# Editing a minibinder against an Actinoplanes cellulase

The target is a cellulase from Actinoplanes, possibly a single domain of it: MASPSASSSPTPSKTKAAKPPAPVRTSASPTPPAPAAAFTARYRTTASWDTGFIGYVQVTNAGDAPGAWSVTVTYPSSAGVTIIGTWNAQRSGTTFTGDTLAPGASASFGFSANKQVRGKVKPSGCTVAGASCRIG

The starting minibinder is: QYFEFDFEGNMTPAELEQFVRAALRQARANGDNYREIIRPFARYLREELGLSEEYVEELIEKVMREELAQ

Backbone model:
């Protein structure tokens, strides 16, 4: 008998399915969600030429509380994008911040950039407060 | 070379000024010929947005004057 091995060797003490998530701790009594800001944004490349482009973003507070916003736009590194100037926002790298928007209010900002590729450059990502922007 | 413009909705006069200002600042930073960037934009403003040639020229000149004063 050449050793019929039933065991796959590891003592699989923890082969049970992942435990269902613990019950989300809910309030003991119904509590409405607190008012919160909730941002949406839309990015467009409003002008593009062989060596540069202009980006433009509209940000809306679709929530029910005021809040400041932050938008991050990323581009493929192969495009060699460098942001040159910015209006209506503060910039750090490719993150743009603005002042408090009231519920339902919108703001817009824009920036100019160099690129090292002749064709169009589309963002590889765009987020507003962690949510995706609409691109296009 | 190509130029592509993709404006949605109505841009305000202040936003148009910022657009021109951004193009000028980029051209100065790169040593580019600003007019080669702005000329297709000016045509777009006239033909797609219906702005008068006089208005477009005044807008561009206003921005250039303001930027040179810095």
């Amino acid at each position: 008998m050449a050793s019929p091995s039933a065991s796959s060797s590891p003592t699989p003490s923890k082969t049970k399915a992942a435990k269902p998530p613990a019950p989300v701790r809910t309030s003991a009594s119904p509590t409405p969600p607190a008012p919160a800001a909730a941002f949406t944004a839309r990015y467009r490349t409003t002008a593009s030429w062989d060596t540069g482009f202009i980006g433009y973003v509209q940000v809306t507070n679709a929530g029910d509380a005021p809040g400041a916003w932050s938008v991050t736009v990323t581009y493929p590194s192969s495009a060699g994008v460098t942001i040159i100037g910015t209006w209506n926002a503060q910039r750090s790298g490719t993150t743009f911040t603005g002042d408090t928007l009231a519920p339902g209010a919108s703001a817009s900002f824009g920036f100019s950039a160099n690129k090292q590729v002749r064709g169009k450059v589309k963002p590889s990502g765009c987020t507003v407060a962690g949510a995706s922007c609409r691109i296009g | 070379q190509y130029f592509e413009f993709d404006f949605e909705g109505n841009m305000t006069p202040a936003e148009l000024e910022q657009f021109v200002r951004a193009a000028l600042r980029q051209a100065r930073a790169n040593g580019d010929n600003y007019r080669e960037i702005i000329r297709p934009f000016a045509r777009y403003l006239r033909e797609e947005l219906g702005l008068s040639e006089e208005y477009v020229e005044e807008l561009i000149e206003k921005v250039m004057r303001e930027e040179l004063a810095q």

All structures and binding effects here are model predictions, so experiments might tell a different story.

## The binder's N-terminal loop and first helix

Against the target, Phe7→Asp makes for a worse predicted binder than the starting design. It trades an aromatic ring in the binder's N-terminal loop for a small acid, but neither sequence can be placed reliably on the target, so contacts can't explain the loss. The parent, meaning the best design so far, stays as it is.

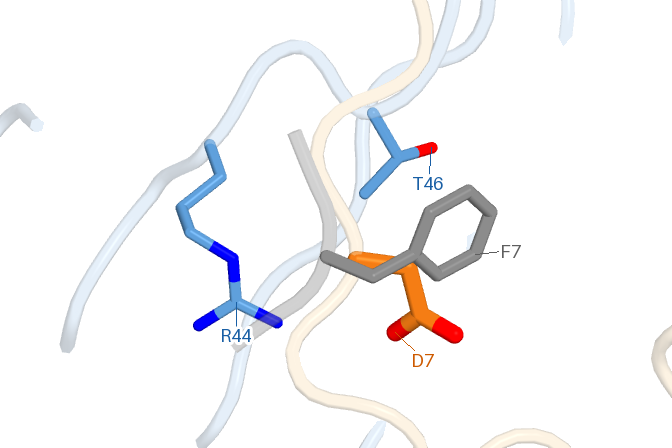
Phe7→Asp with the old side chain in gray, the new one in orange, and target Arg44 and Thr46 in blue. Only one of the repeated predictions is pictured each time, with dashes for its possible hydrogen bonds; a bond that most other predictions lack is treated as absent in the text.

Under Glu8→Gln, the interface is predicted to become weaker. The edit removes a negative charge from the same loop while keeping roughly the same shape. There is still no trustworthy binding mode to interpret, and the mutant is dropped.

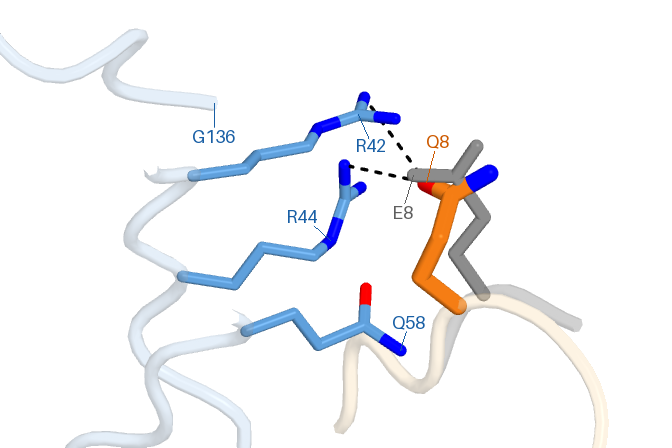
Glu8→Gln, shown with target Arg42, Arg44 and Gln58.

The sequence containing Gln26→Ser is predicted to bind about as tightly as the parent. Shortening this polar side chain in helix 1 leaves the binder's placement unresolved, and Gln26 stays.

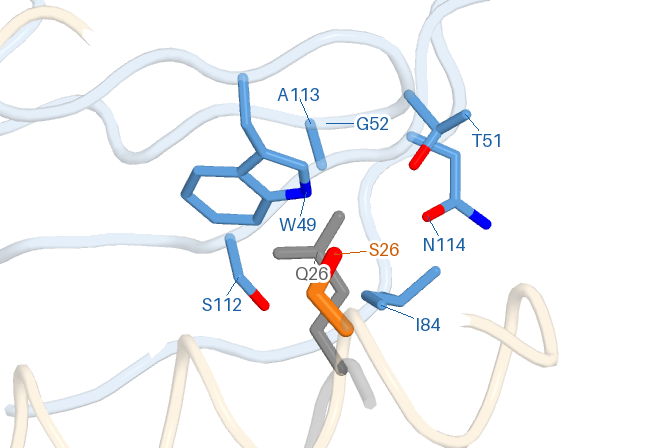
Gln26→Ser, shown with target Trp49, Ile84, Ser112 and Asn114.

For the mutant combining Asp6→Tyr and Gln18→Val, computed affinity falls relative to the parent. A loop acid becomes aromatic, and a helix 1 amide becomes a branched hydrophobe. Without a reliable complex or either single edit, the loss can't be assigned, and both are discarded.

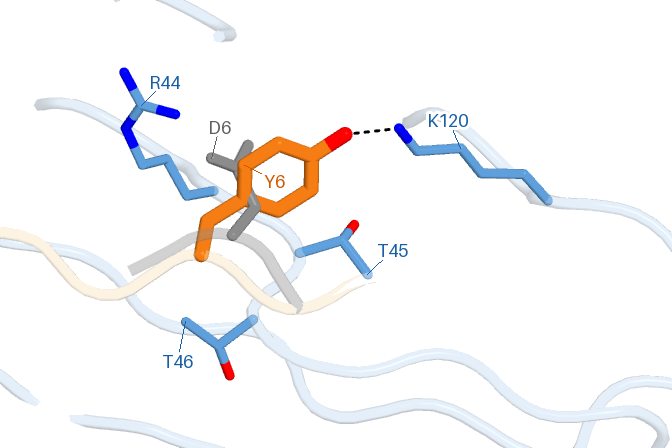
Asp6→Tyr, shown with target Arg44, Thr45, Thr46 and Lys120.

Pairing Gln26→Leu with Met64→Val gives a predicted affinity gain. The binder now takes up a definite position, with Leu26 nestled against target Trp49, Ile84, Ser112 and Ala113. Val64, in helix 3, makes no consistent contact with the target. Leucine suits that largely nonpolar patch and is the likelier contributor, although the edits aren't tested separately. Both go into the new parent.

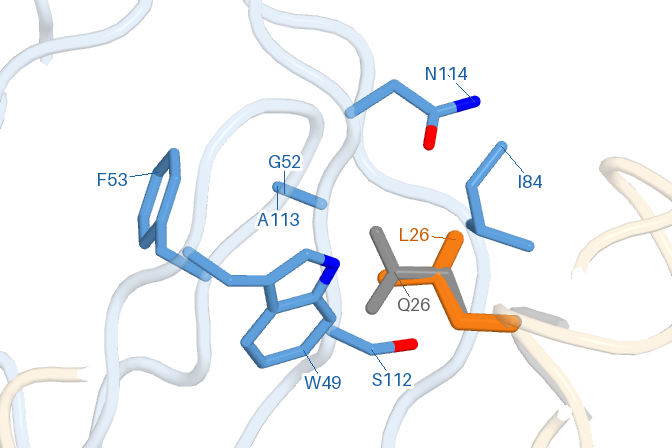
Gln26→Leu, shown with target Trp49, Ile84, Ser112 and Ala113.

With Tyr2→Asn, modelled binding comes out stronger than for the parent. In the binder's N-terminal loop, Tyr2 lies against target Asp50, Arg118 and Gly119 and hydrogen-bonds to the backbone of target Arg118 and Lys120. Asn2 gives all that up for a hydrogen bond from its own backbone to target Asp50, while binder Gln1 gains one to the Asp50 backbone. The smaller residue may let the terminus settle more comfortably along this target loop. Asn2 is carried forward.

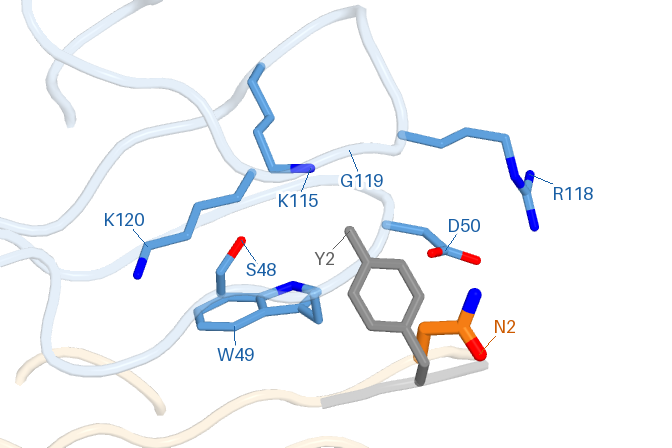
Tyr2→Asn, shown with target Asp50, Arg118, Gly119 and Lys120.

## Around target Trp87, Tyr56 and Trp49

Ala22→Ile makes for a far worse predicted binder. Ala22, in helix 1, rests against target Trp87, and isoleucine keeps that contact while also reaching target Ile54. Elsewhere, binder Asp32 gains a hydrogen bond to target Thr51, but binder Gln1 and Asn2 lose theirs to target Asp50, and binder Ile37 comes off target Trp49. The extra bulk probably shifts the whole binder, so a local gain costs contacts farther away. The parent keeps Ala22.

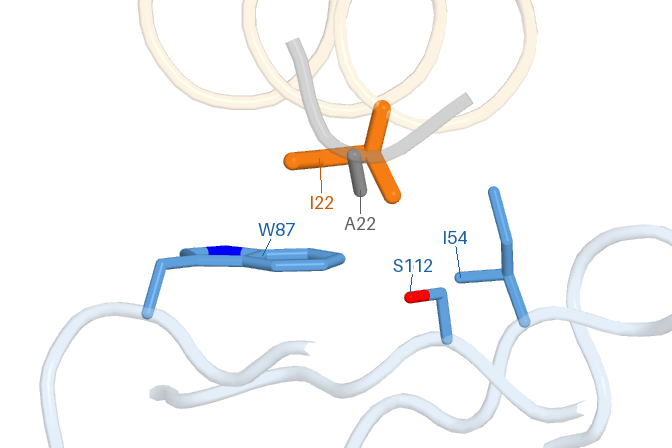
Ala22→Ile, shown with target Ile54, Trp87 and Ser112.

Under Glu15→Asp, the interface is expected to become much stronger. Glu15, early in helix 1, hydrogen-bonds only to target Tyr56. Asp15 bonds to target Tyr56, Trp87 and Ser108 and also sits snugly against the tyrosine. Meanwhile, binder Phe41 in helix 2 comes into contact with target Ala47, Trp49 and Ile54. The charge is the same, so geometry is the likely explanation: one methylene fewer seems to put the carboxylate among several donors and let the helices move closer. Asp15 joins the parent.

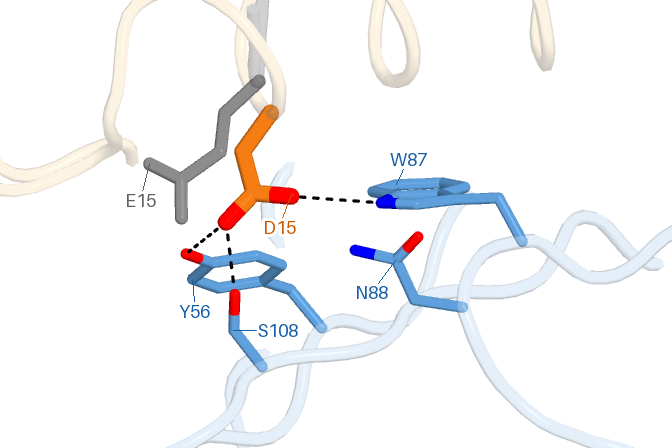
Glu15→Asp, shown with target Tyr56, Trp87, Asn88 and Ser108.

The sequence containing Phe3→Tyr is predicted to bind more loosely. Either ring at this loop position lies against target Trp49. With tyrosine, however, binder Asn2 loses its backbone hydrogen bond to target Asp50, and binder Ile37 leaves Trp49. The added hydroxyl may be hard to fit without disturbing its neighbours, and Phe3 stays.

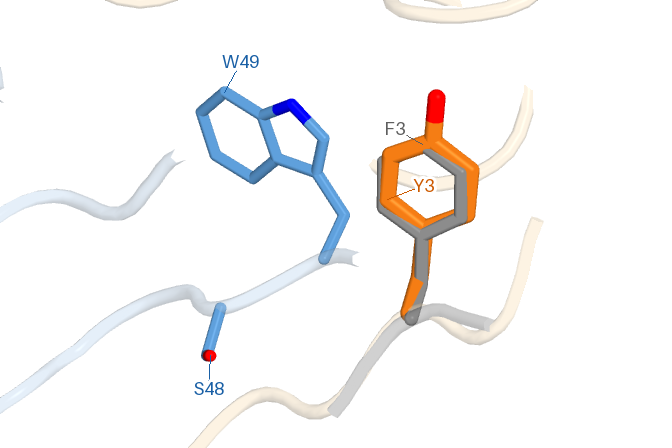
Phe3→Tyr, shown with target Ser48 and Trp49.

## The Arg44 and Asn114 sides of the target site

For the mutant with Glu8→Gln and Leu26→Ala, predicted affinity rises. Binder Gln8 still leans on target Arg44 but forfeits glutamate's salt bridges to target Arg42 and Arg44. Ala26 trades leucine's nonpolar contacts for a hydrogen bond from its backbone to target Asn114.

Around these edits, binder Asn2 gains a hydrogen bond to target Asp50, the binder's Ala22 backbone bonds to target Ser112, and binder Ala29 meets target Ile84. Binder Gln1 leaves target Trp49, and binder Asn30 loses its bond to target Asn114. A smaller residue at 26 plausibly lets helix 1 lie closer to the target's strands. Still, neither edit can take the credit, since Glu8→Gln has been tried alone only in the starting design. Both are kept.

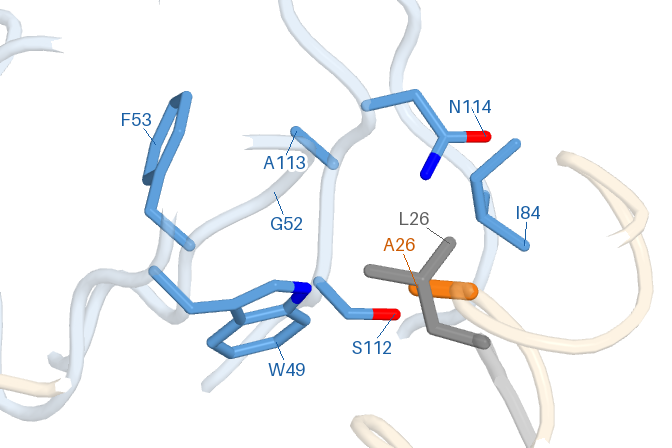
Leu26→Ala, shown with target Trp49, Ile84, Ser112 and Asn114.

With Ala14→Ser and Asn30→Gln, computed binding comes out far weaker than for the parent. Both sit in helix 1, where position 14 has no lasting target contact before or after. Gln30 touches target Asn114, as Asn30 does, and adds hydrogen bonds to the backbone and side chain of target Thr51. But binder Gln1 loses a bond to that threonine, binder Asn2 loses one to target Asp50, and binder Phe41 leaves target Ile54. The longer amide may displace the N-terminus, though this pair alone can't establish that. Neither edit is kept.

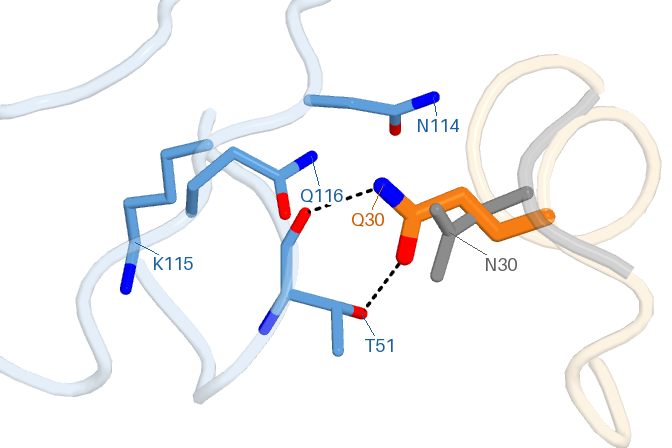
Asn30→Gln, shown with target Thr51 and Asn114.

Tried on the current parent, Phe3→Tyr makes for a far worse binder in the prediction. The ring again stays on target Trp49, which binder Ala23 now touches too. However, binder Gln1 loses a hydrogen bond to target Thr51, and binder Asp6 loses its salt bridge to target Arg44. In two backgrounds, then, the hydroxyl appears to unsettle the N-terminal loop, and Phe3 remains.

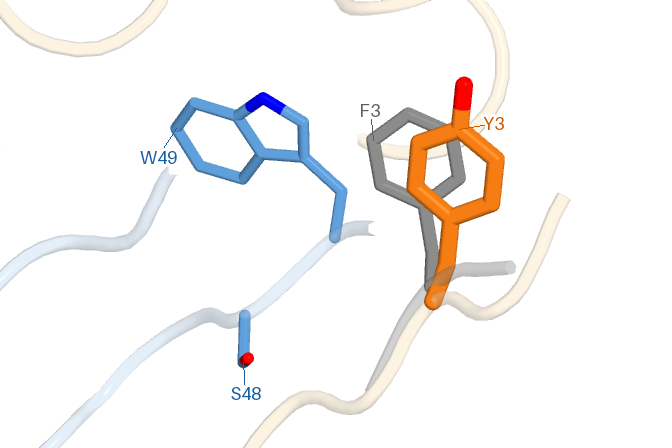
Phe3→Tyr in this parent, shown with target Ser48 and Trp49.

Under Gln8→Pro, the modelled interface becomes neither clearly stronger nor weaker. This loop residue moves from target Arg44 to target Tyr56, and binder Asp15 loses its hydrogen bond to target Trp87. Proline against an aromatic ring may roughly repay those losses. The parent retains Gln8.

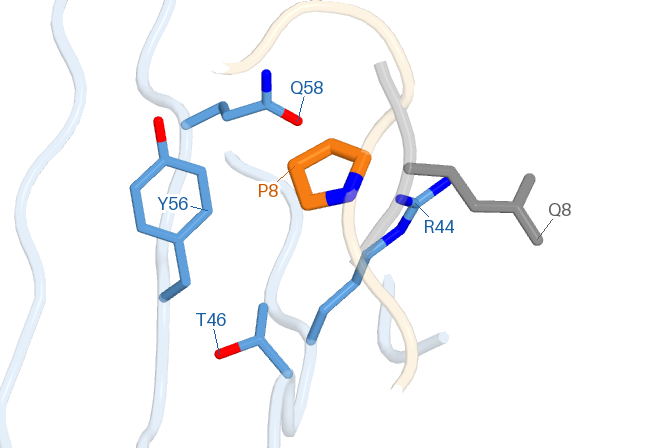
Gln8→Pro, shown with target Arg44, Thr46, Tyr56 and Gln58.

## The target's Asp50–Thr51 loop

The sequence containing Asp32→His is predicted to bind far more loosely. Asp32, in the loop after helix 1, hydrogen-bonds to target Thr51, which histidine only grazes. Binder Gln1 also loses bonds to target Asp50 and Thr51, and binder Asn2 loses its backbone bond to Asp50. A new bond from binder Gln8 to target Arg44 doesn't make up for this. The compact carboxylate seems to support the whole polar network here, and it stays.

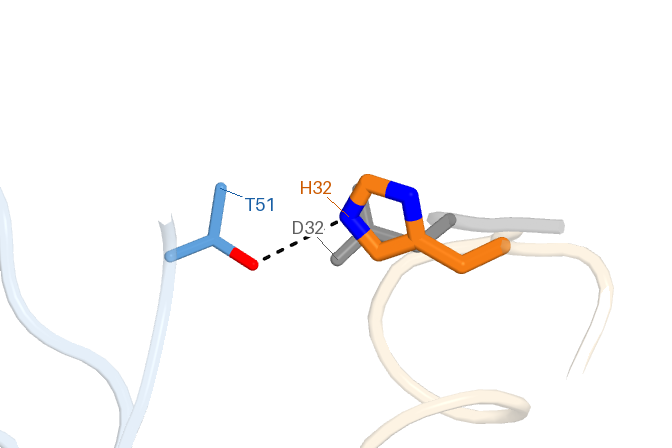
Asp32→His, shown with target Thr51.

For the mutant combining Ala26→Leu and Asp32→His, expected affinity falls sharply. Leu26 gives up the backbone bond to target Asn114 and covers target Trp49, Gly52, Ile84, Ser112 and Ala113, while binder Asn30 regains its bond to Asn114. His32 again hardly reaches target Thr51, and binder Gln1 loses contacts with target Asp50 and Thr51. Since His32 alone causes a large predicted loss, this shows only that leucine fails to rescue it. Both edits are dropped.

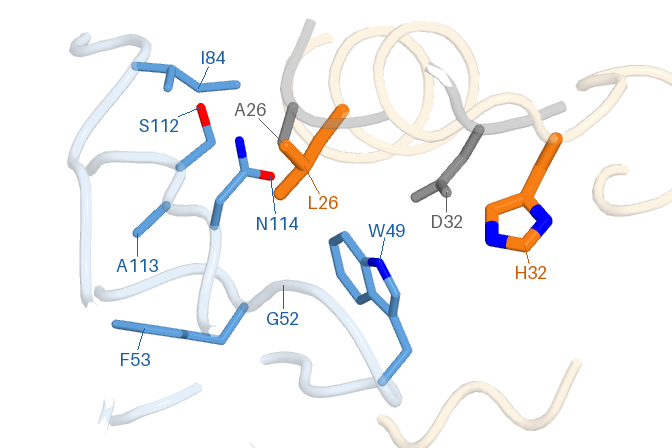
Ala26→Leu and Asp32→His, shown with target Trp49, Gly52, Ile84, Ser112 and Asn114.

With Asn30→Gln alone, predicted binding comes out far weaker than for the parent. Gln30 keeps the contact with target Asn114 and extends to target Thr51, and binder Gln1 again loses a hydrogen bond to that threonine. This edit is therefore enough for a large loss without Ala14→Ser, probably because the extra methylene intrudes where Gln1 sits. Asn30 is retained.

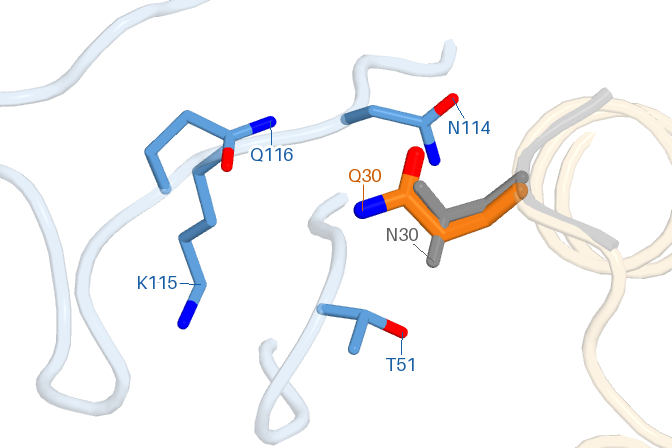
Asn30→Gln on its own, shown with target Thr51, Asn114, Lys115 and Gln116.

## The target surface around Thr46

Phe7→Leu leaves predicted affinity about level with the parent. Phe7 only brushes target Thr46, whereas leucine settles against it, and binder Asp15 adds a hydrogen bond to target Asn88. These extra contacts bring no evident benefit, so Phe7 stays.

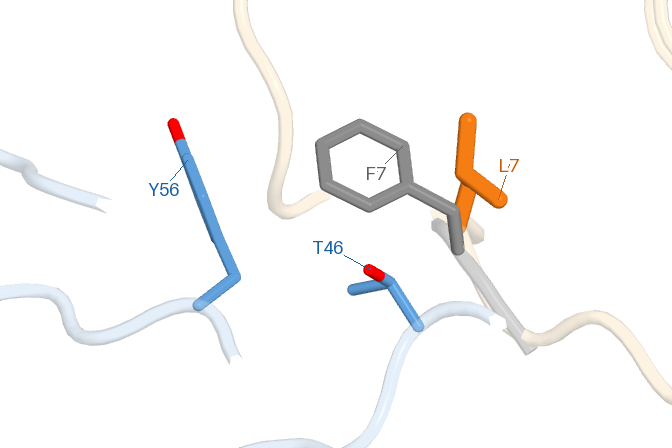
Phe7→Leu, shown with target Thr46 and Tyr56.

Against the target, Phe19→Arg makes for a far worse predicted binder. Phe19 projects from helix 1 onto target Thr46, Ala47 and Ile54, and with arginine there the binder no longer has a dependable placement. The likely cause is the cost of putting a charge on a mostly nonpolar patch while losing the ring that covers it. The edit is discarded.

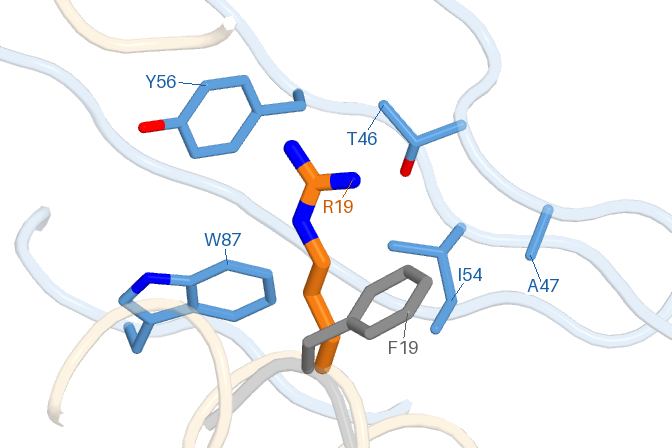
Phe19→Arg laid onto the parent's pose, shown with target Thr46, Ala47 and Ile54.

## The interface as a whole

The best design is the parent formed by Glu8→Gln and Leu26→Ala. It differs from the start by Tyr2→Asn, Glu8→Gln, Glu15→Asp, Gln26→Ala and Met64→Val, and is predicted to bind far better, through a confidently modelled interface.

Its sequence is: QNFEFDFQGNMTPADLEQFVRAALRAARANGDNYREIIRPFARYLREELGLSEEYVEELIEKVVREELAQ

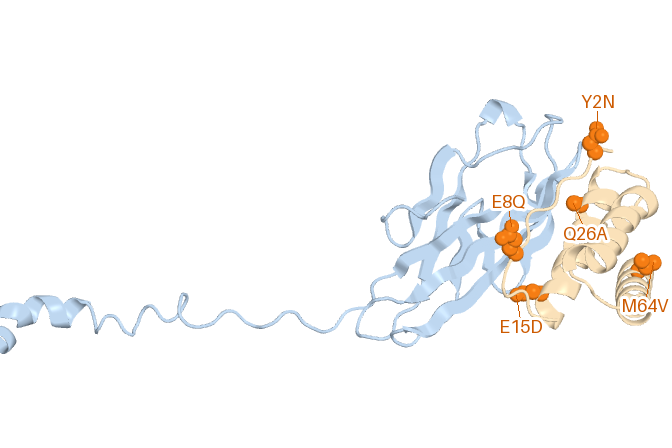
The final complex, with the target in pale blue, the binder in pale orange and side chains that differ from the start as orange spheres.

The predictions favor a binder whose N-terminal loop runs along the target's Arg44–Trp49 strand, with backbone bonds from binder Glu4 and Asp6 to target Ser48 and Thr46, and a salt bridge from Asp6 to target Arg44. They favor nonpolar side chains, namely binder Phe3, Phe5, Phe19, Ile37 and Phe41, over target Ala47, Trp49 and Ile54.

Along helix 1, they favor a short acid at 15 for target Tyr56, Trp87 and Ser108, a small residue at 22 against Trp87, and, less certainly, alanine at 26. Near target Asp50, Thr51 and Asn114, they favor the polar group of binder Gln1, Asn2, Asn30 and Asp32.

Binder positions 7 and 8 tolerate some variation. The predictions argue against a hydroxyl on the ring at 3, arginine at 19, extra bulk at 22, a longer amide at 30 and histidine at 32. Most of these cost hydrogen bonds between the binder's N-terminus and the target's Asp50–Thr51 loop, so check that region even after an edit some distance away.